# Recognition of a RelE/ParE family toxin by a minibinder

The target was a type II toxin-antitoxin RelE/ParE family toxin from the DPANN group, or possibly one domain of it.

Target sequence: MSISRIIRVIFAEEAEQEYQKLLEIVKNEKEKAMSNSENQKLLKSIDEKIERLKYAPDSGIQIPKKLFPSKYLTTYEINNLWKMNLFNYWRLIYTLRGDKVEVLCVVLDLIDHPTYNKIFGYRKF

Starting binder, 64 residues: MDLAKMSTRELLEVFQELDRKGVSVVEIDFGKGPPSYLVFYEGETVLMSQKEFERFAEEILRMR

Predicted structure:
Amino acid sequence: MSISRIIRVIFAEEAEQEYQKLLEIVKNEKEKAMSNSENQKLLKSIDEKIERLKYAPDSGIQIPKKLFPSKYLTTYEINNLWKMNLFNYWRLIYTLRGDKVEVLCVVLDLIDHPTYNKIFGYRKF
Amino acid sequence: MDLAKMSTRELLEVFQELDRKGVSVVEIDFGKGPPSYLVFYEGETVLMSQKEFERFAEEILRMR
Repeated sequence: MSISRIIRVIFAEEAEQEYQKLLEIVKNEKEKAMSNSENQKLLKSIDEKIERLKYAPDSGIQIPKKLFPSKYLTTYEINNLWKMNLFNYWRLIYTLRGDKVEVLCVVLDLIDHPTYNKIFGYRKF
Repeated sequence: MDLAKMSTRELLEVFQELDRKGVSVVEIDFGKGPPSYLVFYEGETVLMSQKEFERFAEEILRMR
């Protein structure tokens, strides 16, 4: 288990907004002595996947290039796209950049199931 | 400790030593200001500012 390169996690604007919103919600819940809410489970799930990126940035489900939603092609100039499943059918969408010395894990979106279906809506079912 | 002055290799060495002491850390860049640090320790997870993490890391690294 040798870490021979640095893994950095970068949040794109939309992902940052969603994560910060969730952090504030959970902070308020904890101030009210609420525990094990769905929001807290979601945050824990996100944090656990972020930690997994540190050890295994390519451990997500890779999306075939021909299926990249236009949202990510027009905004980010990506050549690879990955997803990870989160609590309650949310998804973490990310792309990898970098080289042998430094790998950048760019978290593009944290999205719920309806939003995921809208963005990746190449399925008619 | 001054993370802003560390090279990538120095930062990696700090993270490896913290890992040996039971602290897992992910550096997170939100695109503004200095990075934040997502810290996993003793079953708890805390997102720390750079200054908070510097103090925490110094304390951990002094421990046996």

The site comprised the target's loop from Ser2 to Arg5, the strand from Ile6 to Phe11, nearby Glu102, and helical surfaces bearing Glu16, Tyr19, Gln20 and Leu23, and Asp47, Ile50, Glu51, Lys54 and Tyr55. The binder paired its first strand with the target's and laid its first helix against the target's N-terminal segment.

Every structure and binding outcome here was computed rather than measured. Each round tested one mutation on the working design, the best binder up to that point.

## Round 1: p.Leu38Tyr

When p.Leu38Tyr was applied to the binder, predicted binding fell sharply. Leu38, on the second strand, had rested against target Asp47 and Ile50. Tyrosine kept both contacts and added hydrogen bonds to target Tyr19 and Asp47, but binder Thr8, Ser24 and Phe40 each lost an interaction. The larger ring may have displaced its neighbors.

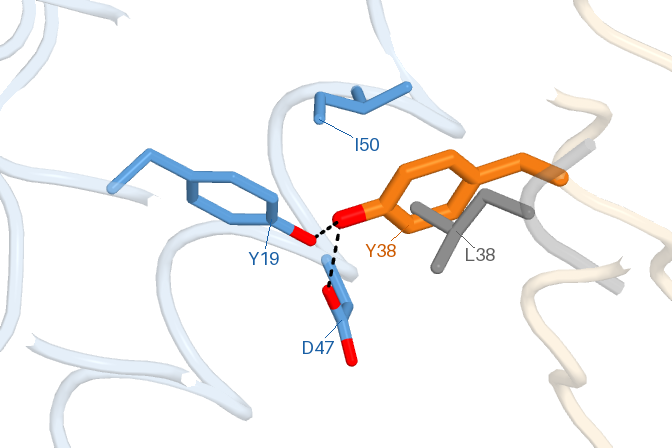
The p.Leu38Tyr site with target Tyr19, Asp47 and Ile50; close-ups show the old side chain gray, the new one orange and target residues blue. Dashes in these pictures mark polar contacts in a single prediction; only those that persist from model to model count as bonds in the text.

## Round 2: p.Asp19Met

With p.Asp19Met in place, the binder was predicted to underperform the working design. Asp19, in the first helix, had formed a hydrogen bond with target Tyr55. Methionine merely lay against that residue, apparently a poor exchange for the polar link.

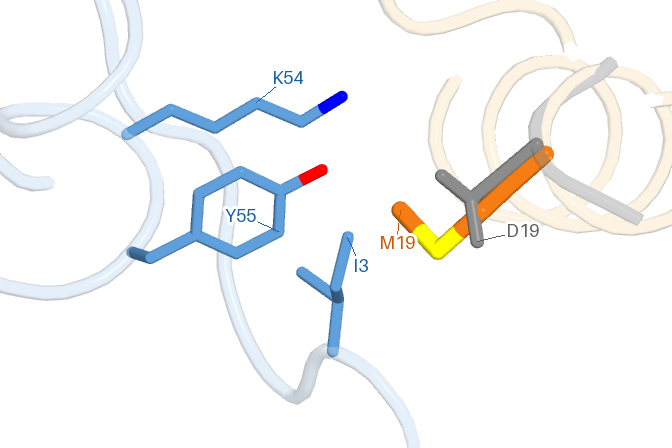
The p.Asp19Met mutation beside target Ile3, Lys54 and Tyr55.

## Round 3: p.Leu47Gln

The next mutation was p.Leu47Gln, and modelled binding dropped. At this third-strand position, leucine and glutamine alike only grazed target Tyr19 and Leu23, so the contacts did not explain the loss.

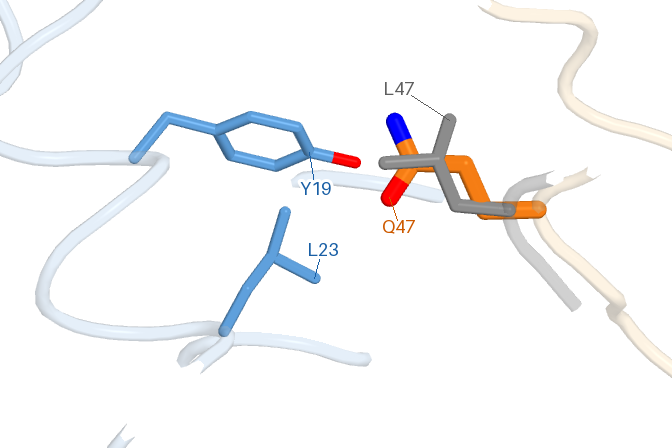
The p.Leu47Gln mutation with target Tyr19 and Leu23.

## Round 4: p.Phe40Met

Versus the working design, p.Phe40Met was predicted to bind worse. Phe40, on the second strand, had lain across target Asp47 and Glu51, and methionine reached both as well. A flat, rigid ring probably covered this helical surface better than a flexible chain.

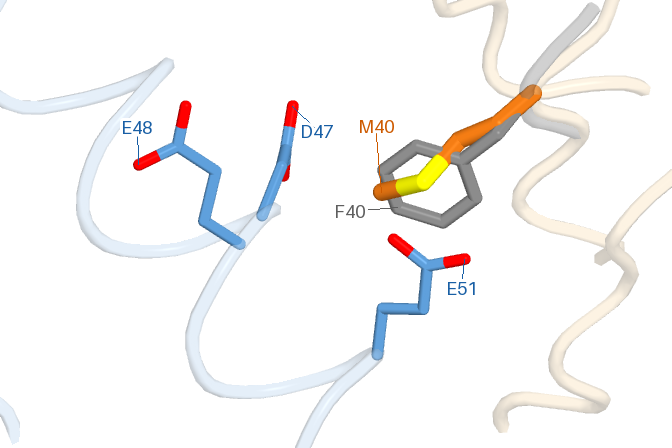
The p.Phe40Met mutation near target Asp47, Glu48 and Glu51.

## Round 5: p.Ile28Trp

Once the binder carried p.Ile28Trp, its complex was expected to form far less readily. Ile28, on the first strand, had nestled against hydrophobic target Phe11 and Ile50. The variant could not be placed reliably on the target, plausibly because the indole was too large for that space.

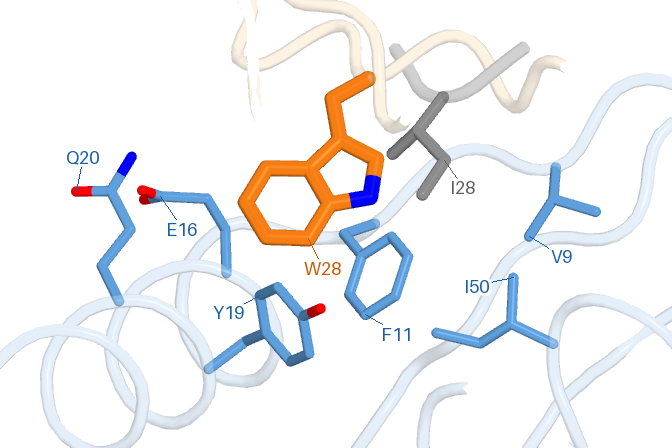
The p.Ile28Trp mutation amid target Val9, Phe11, Glu16, Tyr19, Gln20 and Ile50.

## Round 6: p.Phe40Lys

Applying p.Phe40Lys sent predicted binding steeply down. Lysine might have paired with target Asp47 or Glu51, the acids beneath the original ring, yet no dependable binding arrangement emerged. Opposite charge apparently could not replace broad nonpolar contact.

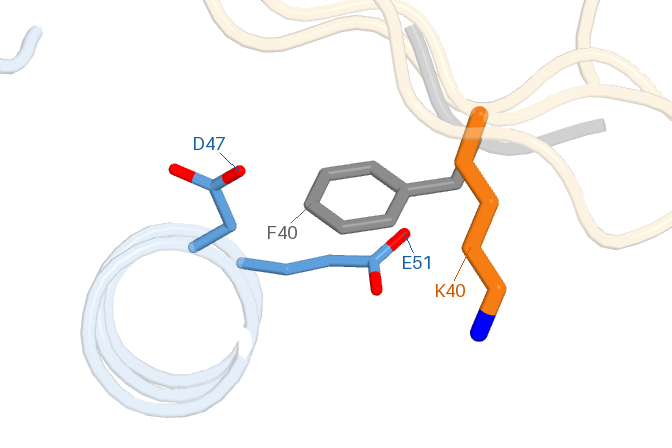
The p.Phe40Lys mutation with target Asp47 and Glu51.

## Round 7: p.Phe30Tyr

With p.Phe30Tyr in place, the binder fell far short of the working design in the prediction. Phe30, in the loop after the first strand, had fitted against target Phe11, Glu16 and Tyr19. One added hydroxyl left the docking uncertain, suggesting little room for extra length or polarity.

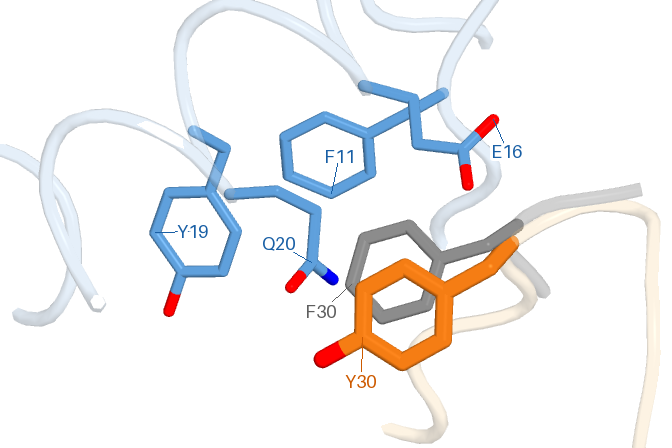
The p.Phe30Tyr mutation among target Phe11, Glu16, Tyr19 and Gln20.

## Round 8: p.Phe30Asn

The same position received p.Phe30Asn, and computed binding dropped heavily. Again no convincing complex appeared. A small polar amide presumably could not replace the ring against target Phe11 and Tyr19. Together, the two substitutions pointed to a need for nonpolar bulk of a particular size.

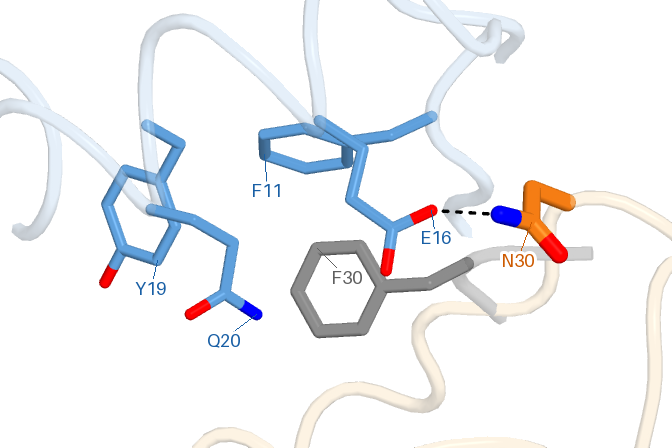
The p.Phe30Asn mutation among target Phe11, Glu16, Tyr19 and Gln20.

## Round 9: p.Asp29Leu

Versus the working design, p.Asp29Leu was predicted to bind better. Like aspartate, leucine at this first-strand position formed backbone hydrogen bonds with target Val9 and Phe11 and leaned on Ile10. A hydrocarbon side chain probably suited that isoleucine better than a carboxylate did. The backbone of binder Gly31 also gained a hydrogen bond to target Glu16. The mutation joined the working design.

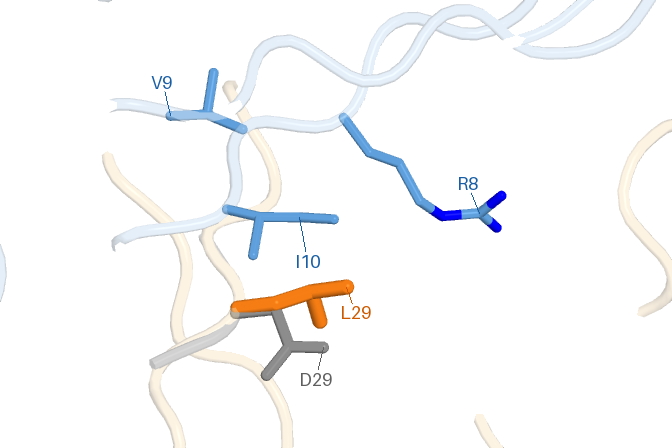
The p.Asp29Leu mutation alongside target Arg8, Val9 and Ile10.

## Round 10: p.Val26Tyr

After the binder underwent p.Val26Tyr, its complex was expected to form much less readily. Val26, on the first strand, had been tucked against target Val9, Ile50 and Lys54. Tyrosine left the binder without a well-defined placement, probably by overfilling this space beside the paired strands.

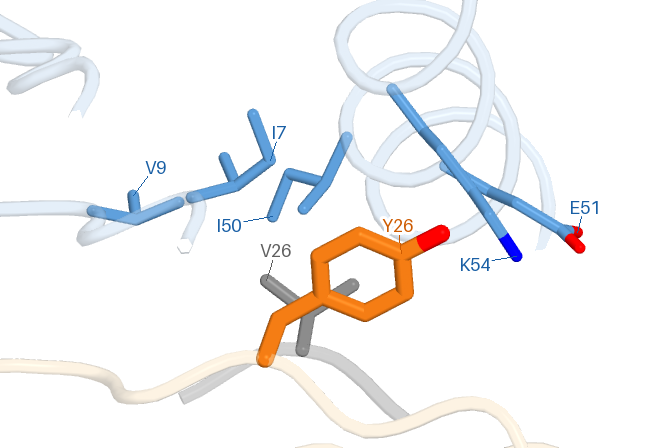
The p.Val26Tyr mutation with target Ile7, Val9, Ile50, Glu51 and Lys54.

## Round 11: p.Leu38Lys

When p.Leu38Lys was introduced, predicted binding declined severely. Leucine had touched both target Asp47 and Ile50, whereas the lysine variant yielded no trustworthy complex. The cost of holding a charge next to Ile50 may have outweighed any attraction to Asp47.

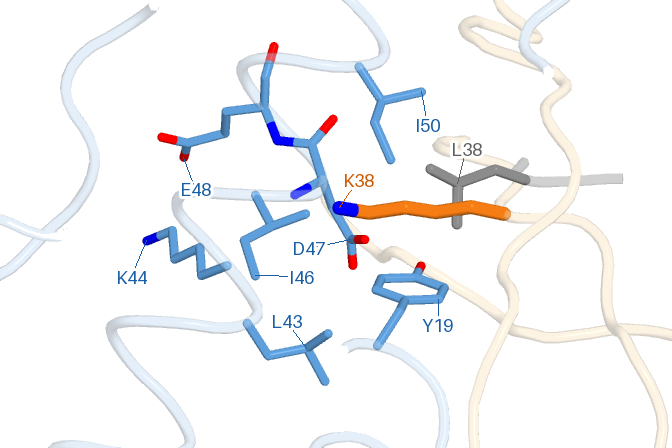
The p.Leu38Lys variant laid onto the earlier design's pose, with target Tyr19, Leu43, Lys44, Ile46, Asp47, Glu48 and Ile50.

## Round 12: p.Leu38His

With p.Leu38His in place, the binder trailed the working design in modelled binding. Histidine retained leucine's contacts and formed a hydrogen bond with target Asp47, while binder Asp19 gained polar links to target Lys54 and Tyr55. However, binder Ile28 lost touch with target Ile50, and binder Phe40 with target Asp47 and Glu51. As with tyrosine, new hydrogen bonding seemed not to repay disturbed packing.

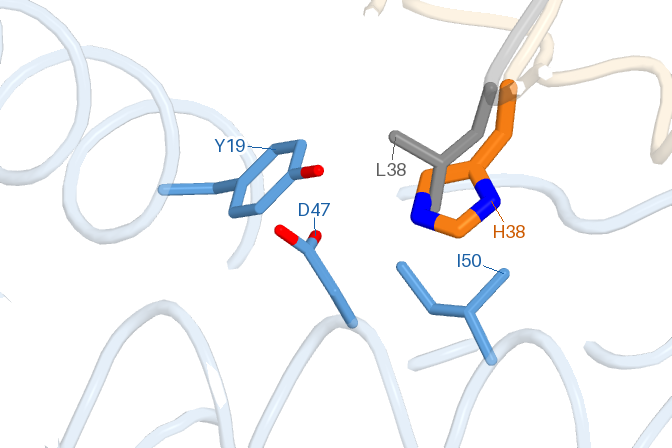
The p.Leu38His mutation with target Tyr19, Asp47 and Ile50.

## Round 13: p.Phe40Ala

This round tried p.Phe40Ala, and computed binding fell a long way. The binder's position became uncertain, presumably because a methyl group could not cover target Asp47 and Glu51. Methionine, the only replacement here that was both large and nonpolar, had cost the least.

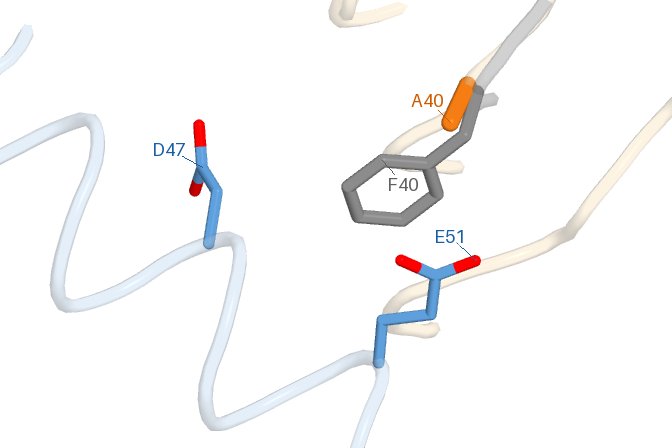
The p.Phe40Ala variant laid onto the earlier design's pose, with target Asp47 and Glu51.

## Round 14: p.Glu27Pro

Against the working design, p.Glu27Pro was predicted to bind far worse, and no credible docking was found. Glu27, on the first strand, had made a salt bridge with target Arg8 and backbone hydrogen bonding with Val9. Proline lacks both the charge and the backbone NH and tends to distort strands, so any of these effects could have contributed.

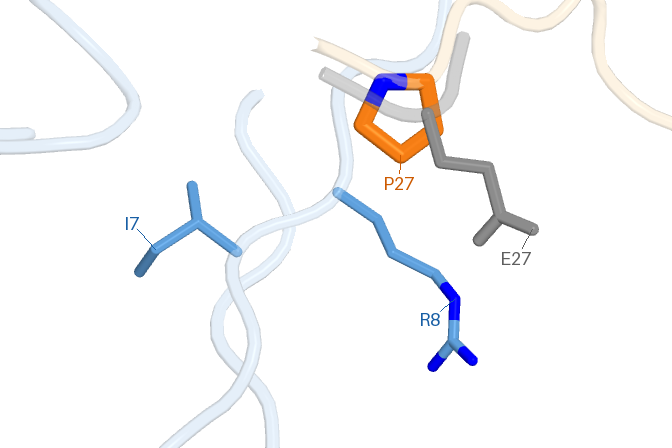
The p.Glu27Pro variant laid onto the earlier design's pose, with target Ile7 and Arg8.

## Round 15: p.Lys51Glu

When the binder underwent p.Lys51Glu, its complex was expected to form about as readily as before. Neither side chain at this second-helix position had lasting contact with the target, which probably explained the tolerance of a charge reversal. Binder Leu11 and Leu12 lost contacts with target Ile6 and Arg5, respectively, at no evident cost. The working design kept lysine.

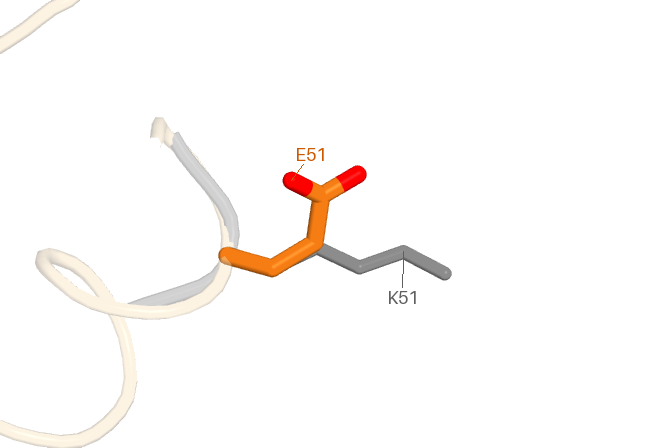
The p.Lys51Glu mutation, with no target residue close enough to be drawn.

## Round 16: p.Thr8Asn

When p.Thr8Asn was applied, predicted binding went up. Thr8, in the first helix, had rested on target Ile6. Asparagine preserved that contact and added a hydrogen bond to target Arg8, although binder Gln16 lost its packing against target Ile3. The amide's longer reach toward the arginine plausibly supplied the gain, and the mutation was retained.

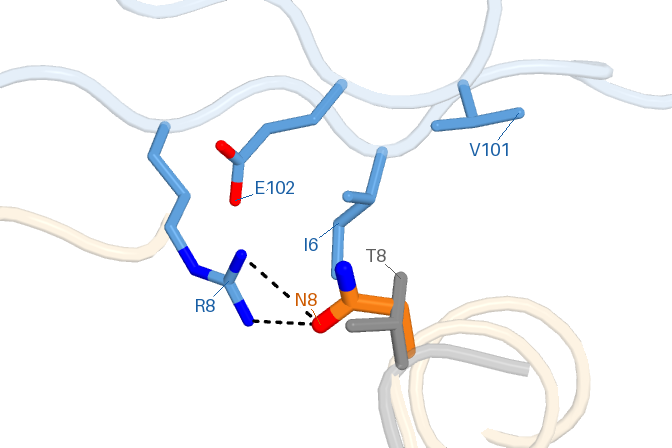
The p.Thr8Asn mutation with target Ile6, Arg8, Val101 and Glu102.

## The resulting binder

The best design overall combined p.Asp29Leu and p.Thr8Asn. It was predicted to bind far better than the starting binder, through a confidently modelled interface.

Final sequence: MDLAKMSNRELLEVFQELDRKGVSVVEILFGKGPPSYLVFYEGETVLMSQKEFERFAEEILRMR

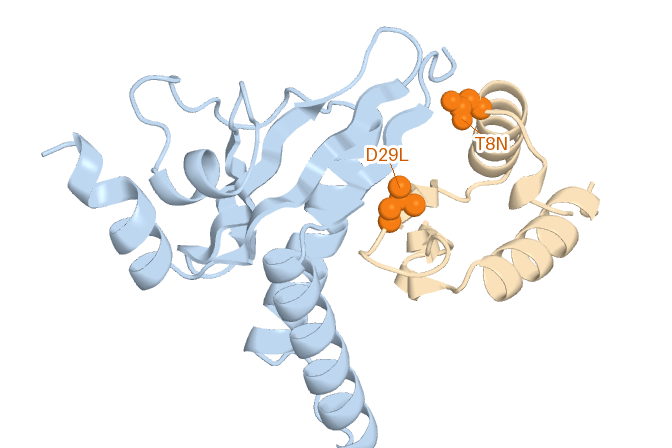
The whole final complex, with the target pale blue, the binder pale orange and the side chains that differ from the start as orange spheres.

## What the target asked of a binder

The predictions favored an unbroken first strand, with binder Glu27 and Leu29 pairing through the backbone with target Val9 and Phe11. Along it, they favored an acid facing target Arg8, a hydrophobic side chain on target Ile10, and compact, branched Val26 and Ile28 against target Ile50. Phenylalanine was preferred at binder position 30, against target Phe11 and Tyr19, and at position 40, over target Asp47 and Glu51, while leucine fared best at position 38.

Polar contacts belonged around this core. Binder Asn8 reached target Arg8, binder Ser24 bonded to target Glu51, Lys54 and Tyr55, and binder Gln16 held the backbone of target Ile3, with binder Leu11 and Leu12 packing nearby. Aspartate was favored over methionine at binder position 19, and leucine over glutamine at 47.

The changes to avoid, by these predictions, were large rings at binder positions 26 and 28, proline at 27, polar groups at 30 and 38, and a smaller or charged side chain at 40. Even beside the target's acidic residues, well-fitted nonpolar packing was favored over a complementary charge or an extra hydrogen bond.